A binder at this site on Sterm_2947, a putative bacterial regulatory protein, faced a mixed chemical problem. The surface combined the edge of a strand, with backbone groups available for hydrogen bonding, a patch of aliphatic side chains, and a border of acidic and basic residues.

Target sequence: MKPINIGFNNIVIDSRIVGIISPDSAPSKRLREEAKEREMLIDATSGRRTRAILIMDSGHIILSAINVETLLLRIEKGE

Starting minibinder, 75 residues: SEKERIAEAFKVANKVLKKEGGIWIIDLQGRKISSLAARYLLDEVDAVMGKAPLSPEDRKALEIMKSQIRKASVN

Co-folded model of the target and the binder:
């Protein structure tokens, strides 16, 4: 397990990420709304455009302004 | 082996999910997940399966993935 930078000094542990989805997918809006209602939405974008949505093993949803390809490279490289 | 069959099924399923649904990856990483995480993942997979015409092989891979998500769920 390794720490991964998801932007703006926000760190997640790579082994806790169980899904990565596009913010442009139709289900993403419902997912974000539900997570917010449950107080399980973590906005790590600092107000920038969401470029990735991370589904955590806990059921937390994390919004990142880092594009998915960059996040995947960081996961593969362990950065 | 069973582990290899499941890994191949995830590879096939993730390719379909990316192509059809804007889901870049689902990877359970050999761990238990909350029932909420499992529901979110199942909902995403079901959305893809409900809208895309799928080959029998792709459908089977997605069903294997769903089975593994349910197995990983704690509840």
């Amino acid at each position: 397990m390794k720490p991964i930078n998801i932007g703006f000094n926000n760190i997640v542990i790579d082994s806790r990420i169980v899904g990565i989805i596009s913010p442009d997918s139709a289900p993403s809006k419902r997912l974000r709304e539900e997570a917010k209602e449950r107080e399980m939405l973590i906005d790590a974008t600092s107000g920038r455009r969401t470029r990735a949505i991370l589904i955590m093993d806990s059921g937390h949803i994390i919004l990142s302004a880092i594009n998915v390809e960059t996040l995947l490279l960081r996961i593969e490289k362990g950065e | 082996s069973e582990k290899e069959r499941i890994a191949e099924a995830f590879k096939v399923a993730n390719k379909v999910l990316k192509k059809e649904g804007g889901i870049w990856i689902i990877d359970l990483q050999g761990r238990k997940i909350s029932s909420l995480a499992a529901r979110y993942l199942l909902d995403e997979v079901d959305a893809v399966m409900g809208k895309a015409p799928l080959s029998p092989e792709d459908r089977k891979a997605l069903e294997i993935m769903k089975s593994q998500i349910r197995k990983a769920s704690v509840n």

All structures and binding outcomes here were predicted by computer, and none was measured. In the starting model, a binder loop spanning Gly22 to Ser34 ran along target Val18 to Ile21 and past target Asp57, while the binder's second helix lay against target Leu31, Ile55 and Ile61. Each mutant was made from, and compared with, the incumbent, meaning the best design up to that point.

## Mutant 1: positions 27 and 33

Together, p.Asp27Ile and p.Ile33Glu were expected to reduce affinity greatly. In the binder loop, Asp27 had shared a backbone hydrogen bond with target Val18, and Ile33 had rested on target Asp57. The mutant could not be placed reliably. Repulsion between the new glutamate and Asp57 was plausible, although neither replacement was tested alone.

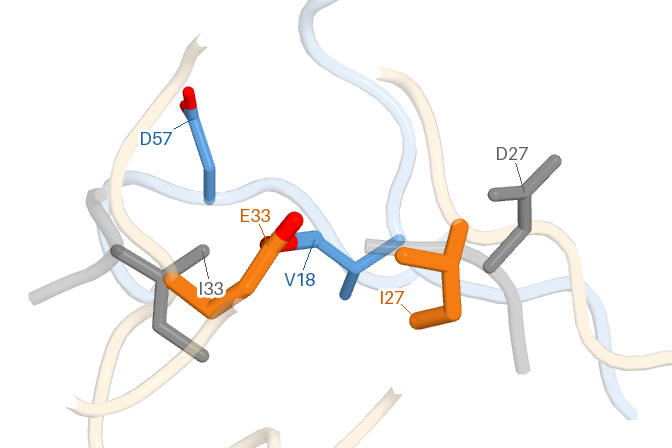
The p.Asp27Ile and p.Ile33Glu sites with target Val18 and Asp57, showing old side chains in gray, new ones in orange and target residues in blue. These views use one predicted model apiece and draw its polar contacts as dashes; a bond that most other predictions lack is treated as absent in the text.

## Mutant 2: positions 29 and 33

Combining p.Gln29Ser with p.Ile33Gln was predicted to reduce affinity sharply and left the binding geometry uncertain. Binder Gln29 had hydrogen-bonded to the backbone of target Asp14 and Ile17. Serine may have been too short to reach them, while glutamine at 33 gave up a compact nonpolar surface beside target Asp57.

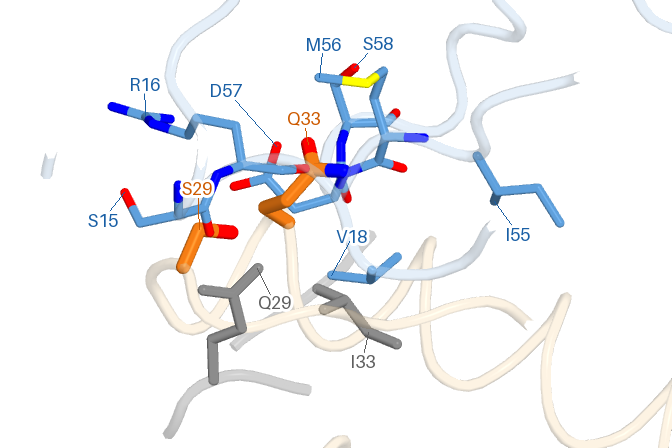
The p.Gln29Ser and p.Ile33Gln mutant laid onto the earlier pose, near target Ser15, Val18 and Asp57.

## Mutant 3: positions 33 and 34

For p.Ile33Tyr with p.Ser34Tyr, a large reduction in affinity was expected. Binder Tyr33 touched target Val18 as well as Asp57, and Tyr34 kept the backbone bond to Asp57. However, the further hydrogen bonds from Ser34 to the backbone of target Asp57, Ser58 and Gly59 disappeared. That target loop probably suited a small hydroxyl side chain, though bulk at 33 may also have mattered.

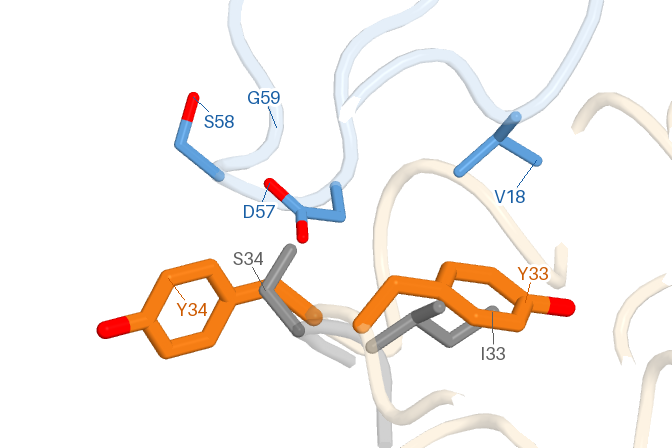
Replacements p.Ile33Tyr and p.Ser34Tyr beside target Val18, Asp57, Ser58 and Gly59.

## Mutant 4: position 44

The replacement p.Glu44Leu was expected to enhance affinity. On the binder's second helix, glutamate had contacted only target Pro27, whereas leucine also reached Ile21 and Leu31. These nonpolar neighbours presumably preferred a hydrocarbon to a carboxylate, which is costly to withdraw from water. This mutant replaced the starting design as the incumbent.

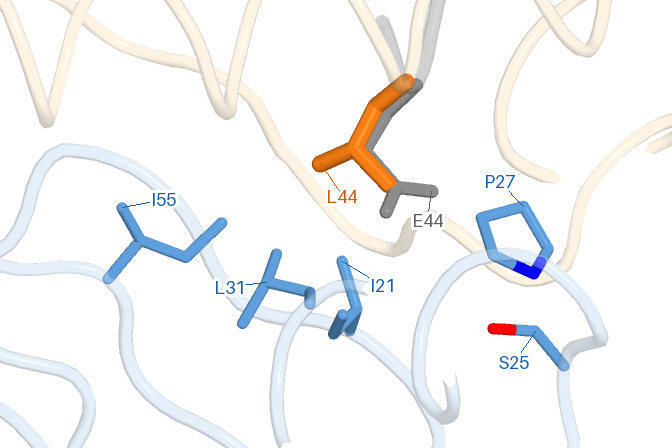
The p.Glu44Leu site among target Ile21, Pro27, Leu31 and Ile55.

## Mutant 5: position 27

With p.Asp27Asn, predicted affinity was essentially unchanged. Both residues made the same backbone hydrogen bond from the binder loop to target Val18, an interaction that needs no side-chain charge. The incumbent kept Asp27.

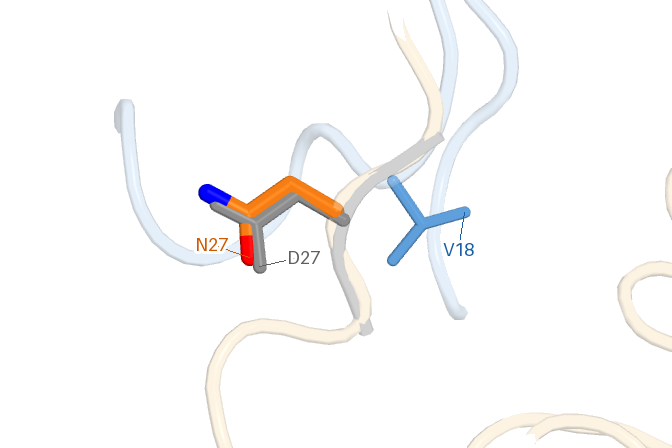
Replacement p.Asp27Asn next to target Val18.

## Mutant 6: position 39

The charge reversal p.Arg39Glu was expected to leave affinity about the same. From the second helix, arginine had formed a salt bridge with target Glu34 while sitting near the like charge of target Arg38. Glutamate only grazed Arg38. Losing an attraction and a repulsion together may have cancelled out, and Arg39 was retained.

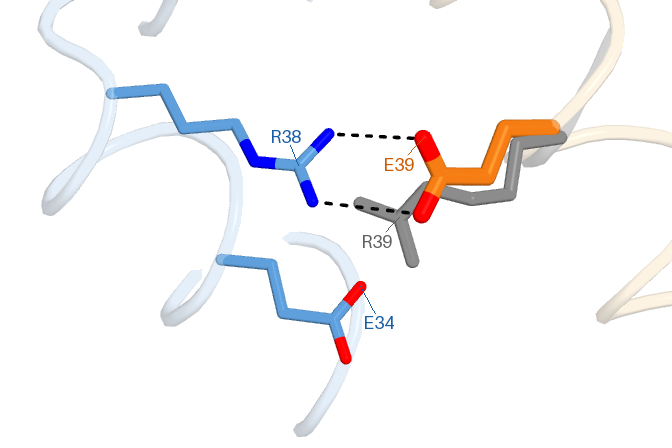
Replacement p.Arg39Glu with target Glu34 and Arg38.

## Mutant 7: positions 23 and 26

Pairing p.Ile23Asn with p.Ile26Ala enhanced predicted affinity. In the binder loop, Asn23 preserved the contact with target Ile21 and added a hydrogen bond to the backbone of target Ser22. Where Ile26 had only skimmed the target strand, Ala26 sat against Val18 and formed a backbone hydrogen bond with it.

Nearby, binder Trp24 gained target Gly19 and Ile75 as neighbours and lost Val68, while binder Gly22 gave up its backbone bond to target Ser22. The loop seemed to fit the strand better, but the contributions could not be separated. Both replacements joined Leu44 in the new incumbent.

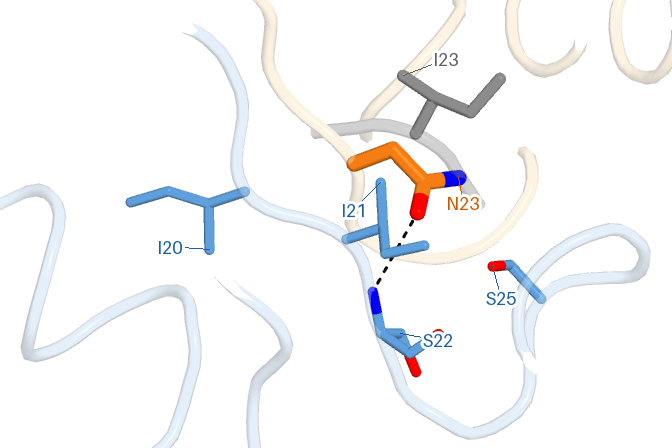
The p.Ile23Asn site alongside target Ile20, Ile21, Ser22 and Ser25.

## Mutant 8: position 37

Introducing p.Ala37Phe was expected to reduce affinity. Alanine in the second helix had lain against target Asp57, whereas phenylalanine reached target Leu31, Ile55, Gly59 and Ile61. Binder Arg31 gained a salt bridge to Asp57, but binder Trp24, Leu28 and Ile33 lost their respective contacts with target Ile75, Val18 and Asp57. The ring may have found room at the expense of the loop's fit, and it was not carried forward.

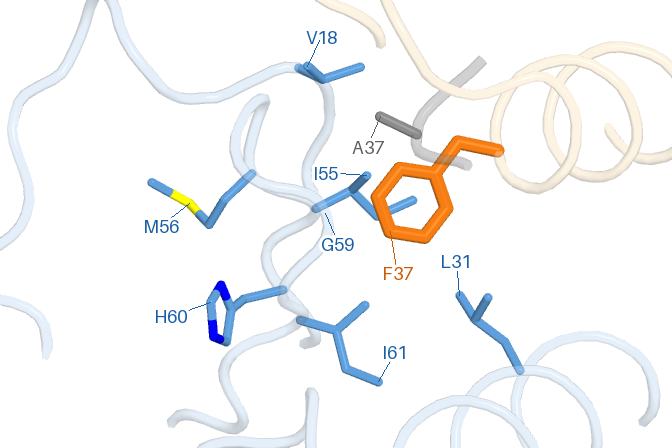
Replacement p.Ala37Phe amid target Leu31, Ile55, Gly59 and Ile61.

## Mutant 9: positions 25 and 28

The mutant carrying p.Ile25Tyr and p.Leu28Asn had greatly reduced predicted affinity. Tyrosine, like isoleucine before it, made only glancing contact with target Val18 and Gly19. Binder Leu28 had leaned on Val18, but asparagine found no stable partner, and binder Trp24 lost touch with Gly19. Removing nonpolar cover from the strand was a possible cause, though an effect of tyrosine could not be excluded.

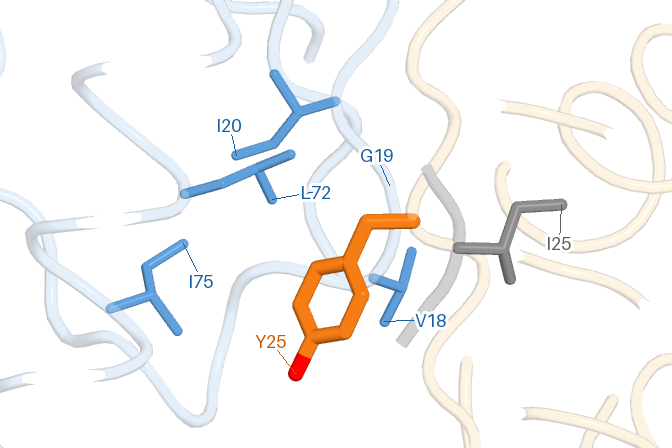
The p.Ile25Tyr site near target Val18, Gly19 and Ile20.

## Mutant 10: positions 21 and 43

Making p.Gly21Leu and p.Asp43Trp together had little expected effect on affinity. Binder Leu21 met target Ser25, where glycine had merely brushed Ser22. On the helix, Trp43 exchanged a salt bridge with target Arg30 for packing against Arg30 and Leu31. Contacts also appeared elsewhere, including the backbone bond between binder Gly22 and target Ser22, yet the additions brought no clear advantage and the incumbent stood.

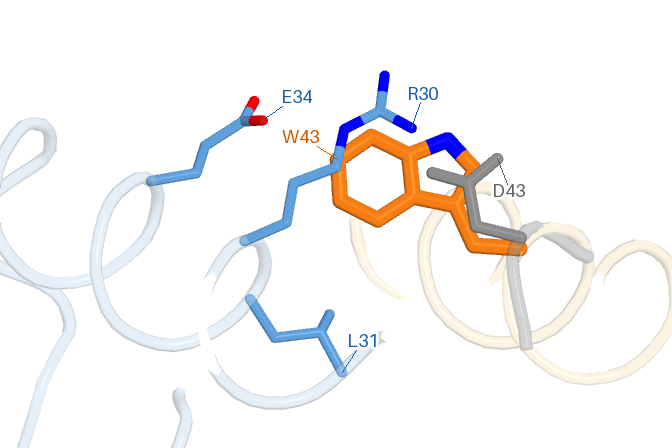
Replacement p.Asp43Trp beside target Arg30, Leu31 and Glu34.

## Mutant 11: positions 23 and 47

Replacements p.Asn23Lys and p.Ala47Arg were expected to reduce affinity substantially. The binder shifted, and Lys23 traded asparagine's contacts with target Ile21 and Ser22 for a backbone bond to Ile20 and contact with Leu72. Binder Trp24 lost its own backbone bond to Ile20, and Leu28 left target Val18. Arg47, like alanine, stayed at the fringe near target Pro27. Disturbed pairing along the strand was a likely explanation.

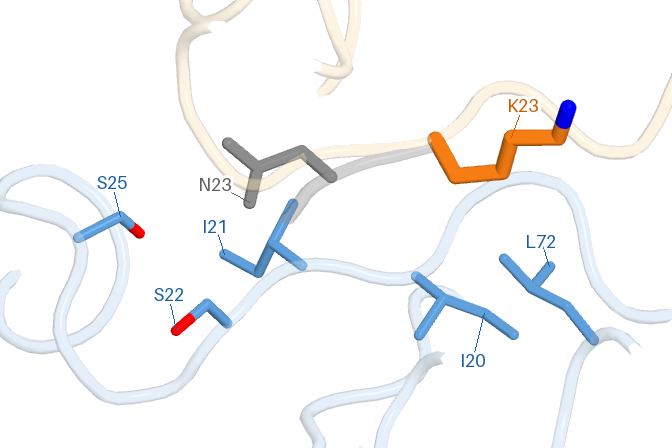
The p.Asn23Lys site with target Ile20, Ile21, Ser22 and Leu72.

## Mutant 12: position 43

After p.Asp43Gln, expected affinity remained about level. The salt bridge to target Arg30 gave way to faint contact with Arg30 and Leu31, while binder Tyr40 picked up target Glu34. The ion pair therefore appeared dispensable, as water-exposed ones often are. Asp43 stayed in the incumbent.

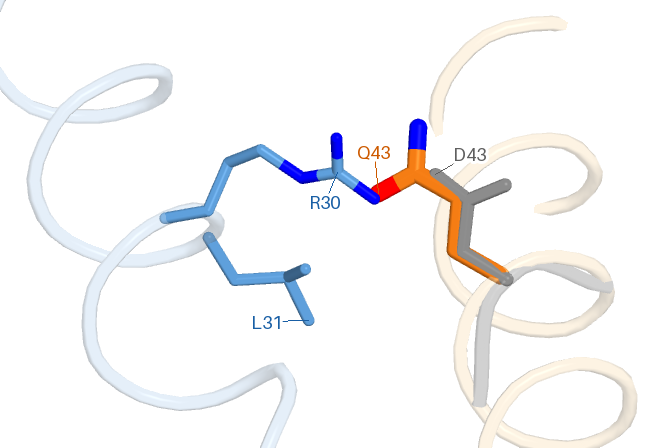
Replacement p.Asp43Gln near target Arg30 and Leu31.

## Mutant 13: positions 41 and 44

With p.Leu41Phe and p.Leu44Arg, predicted affinity fell steeply. Binder Phe41 kept leucine's contacts with target Val18 and Ile55 and added Gly19 and Ile21. Arg44 made no lasting contact where leucine had met target Ile21 and Pro27, and binder Ser34 lost its hydrogen bonds to target Asp57. A charge at 44 probably suited this patch poorly, as glutamate had suggested, but the larger ring at 41 could also have contributed.

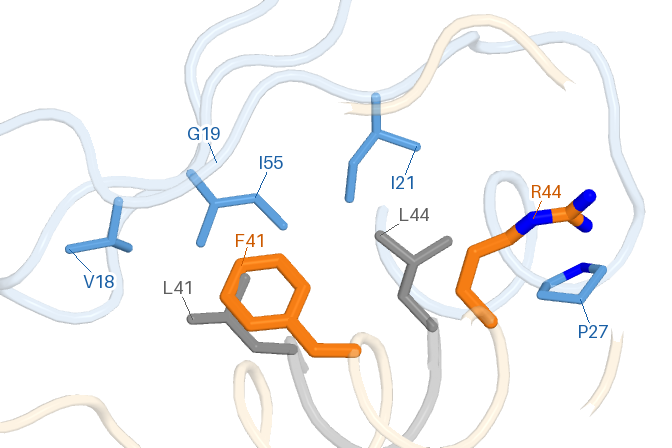
Replacements p.Leu41Phe and p.Leu44Arg with target Val18, Ile21, Pro27 and Ile55.

## Mutant 14: positions 21 and 31

The pair p.Gly21Asn and p.Arg31Phe was expected to reduce affinity severely, and no dependable complex emerged. Binder Arg31 had hydrogen-bonded to the backbone of target Ser15, which a phenyl side chain cannot do. Binder Gly21 had scarcely met the target, though its flexibility may have helped shape the loop.

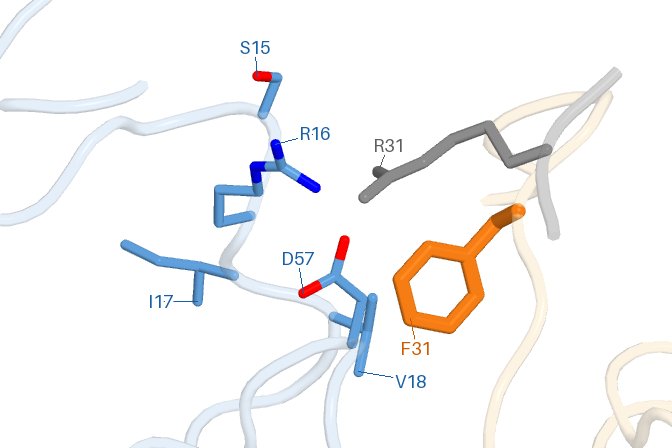
Replacement p.Arg31Phe superimposed on the earlier pose, near target Ser15, Arg16 and Asp57.

## Mutant 15: position 40

For p.Tyr40Met, no appreciable change in affinity was predicted. Methionine on the second helix covered target Leu31, Ile55 and Ile61, as tyrosine had, and also touched Gly59. A sizeable hydrophobic side chain seemed sufficient, with no need for the ring or hydroxyl. The incumbent retained tyrosine.

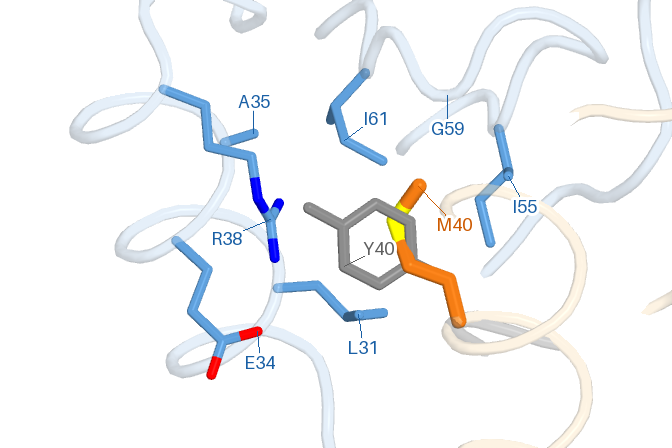
The p.Tyr40Met site among target Leu31, Ile55, Gly59 and Ile61.

## Mutant 16: positions 26 and 31

Jointly, p.Ala26Tyr and p.Arg31Asp greatly reduced expected affinity and left the binder without a credible placement. Tyrosine may have crowded the close approach of binder Ala26 to target Val18. Aspartate could not donate arginine's hydrogen bond to target Ser15 and might have been repelled by target Asp57.

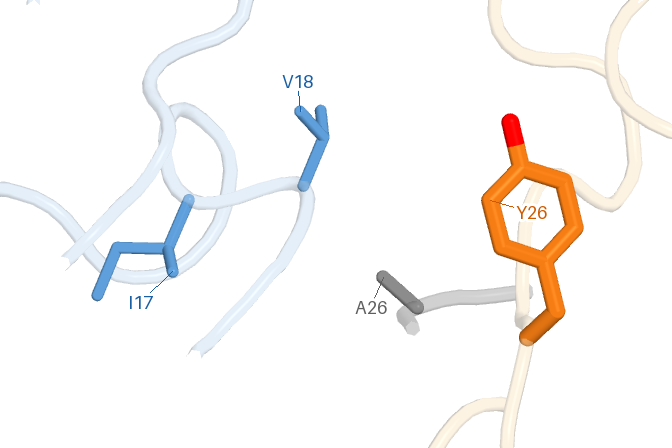
Replacement p.Ala26Tyr laid onto the earlier pose beside target Ile17 and Val18.

## Mutant 17: positions 24 and 41

The combination of p.Trp24Ala and p.Leu41Arg was expected to reduce affinity by a wide margin, with no trustworthy bound structure. Binder Trp24 had spanned target Gly19, Ile20, Leu72 and Ile75, while Leu41 had covered target Val18 and Ile55. Either removing the indole or putting a charge against aliphatic residues could have accounted for the loss.

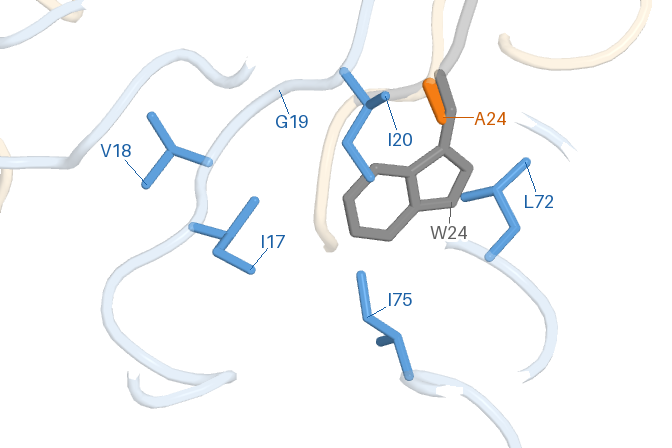
The p.Trp24Ala site with target Gly19, Ile20, Leu72 and Ile75.

## Mutant 18: position 40

On its own, p.Tyr40Gln was predicted to reduce affinity greatly, and the binder's position became uncertain. Tyrosine had lain against target Leu31, Ile55 and Ile61. Because glutamine is close in size to the tolerated methionine, the likely problem was its polar amide facing this hydrophobic patch.

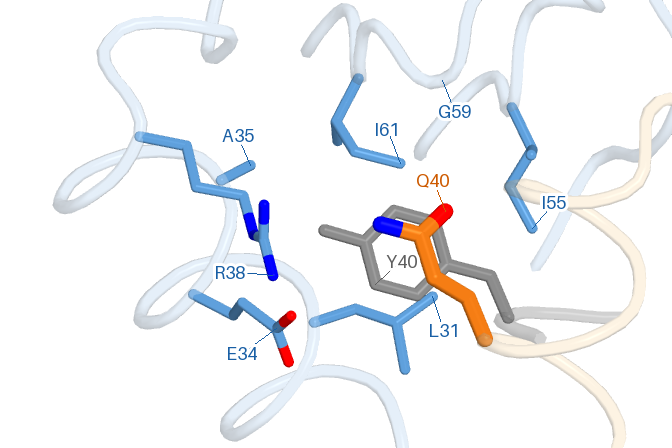
Replacement p.Tyr40Gln overlaid on the earlier pose, near target Leu31, Ile55 and Ile61.

## The resulting design and the target's preferences

The best design overall was mutant 7, which carried p.Ile23Asn, p.Ile26Ala and p.Glu44Leu. Its interface was modelled with confidence, and its expected affinity was greatly enhanced over the start.

Final sequence: SEKERIAEAFKVANKVLKKEGGNWIADLQGRKISSLAARYLLDLVDAVMGKAPLSPEDRKALEIMKSQIRKASVN

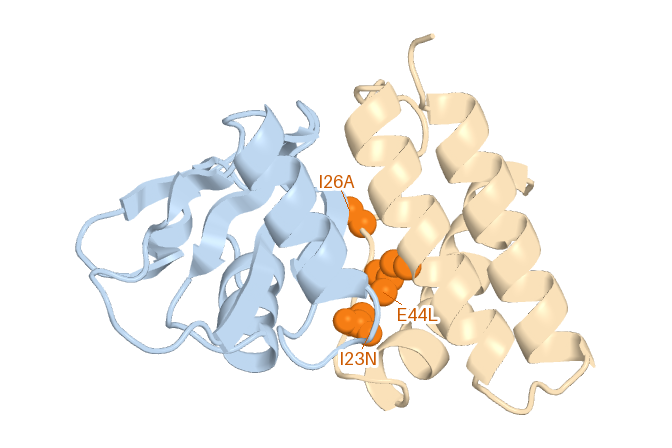
The whole final complex, with the target in pale blue, the binder in pale orange and side chains that differ from the start as orange spheres.

The predictions most clearly favored hydrophobic residues on the binder's second helix: tyrosine or methionine at 40, facing target Leu31, Ile55 and Ile61, and leucine at 44, facing target Ile21 and Pro27. They also preferred a small alanine to phenylalanine at 37.

Support for the other binder positions came from paired replacements and was less specific. Along the target strand, the favored arrangement had a hydrogen-bonding Asn23, a large Trp24, a small Ala26, and nonpolar Leu28 and Leu41. Against the target's loops, it had Ile33 for packing and Arg31 and Ser34 as hydrogen-bond donors. The charge at 27 and the salt bridges from 39 and 43 each appeared expendable.

The predictions disfavored a polar amide at 40, a charge at 44, bulk at 37, and changes that broke the backbone bonds from binder 24 to target Ile20 or from binder 34 to target Asp57, even when new contacts formed elsewhere.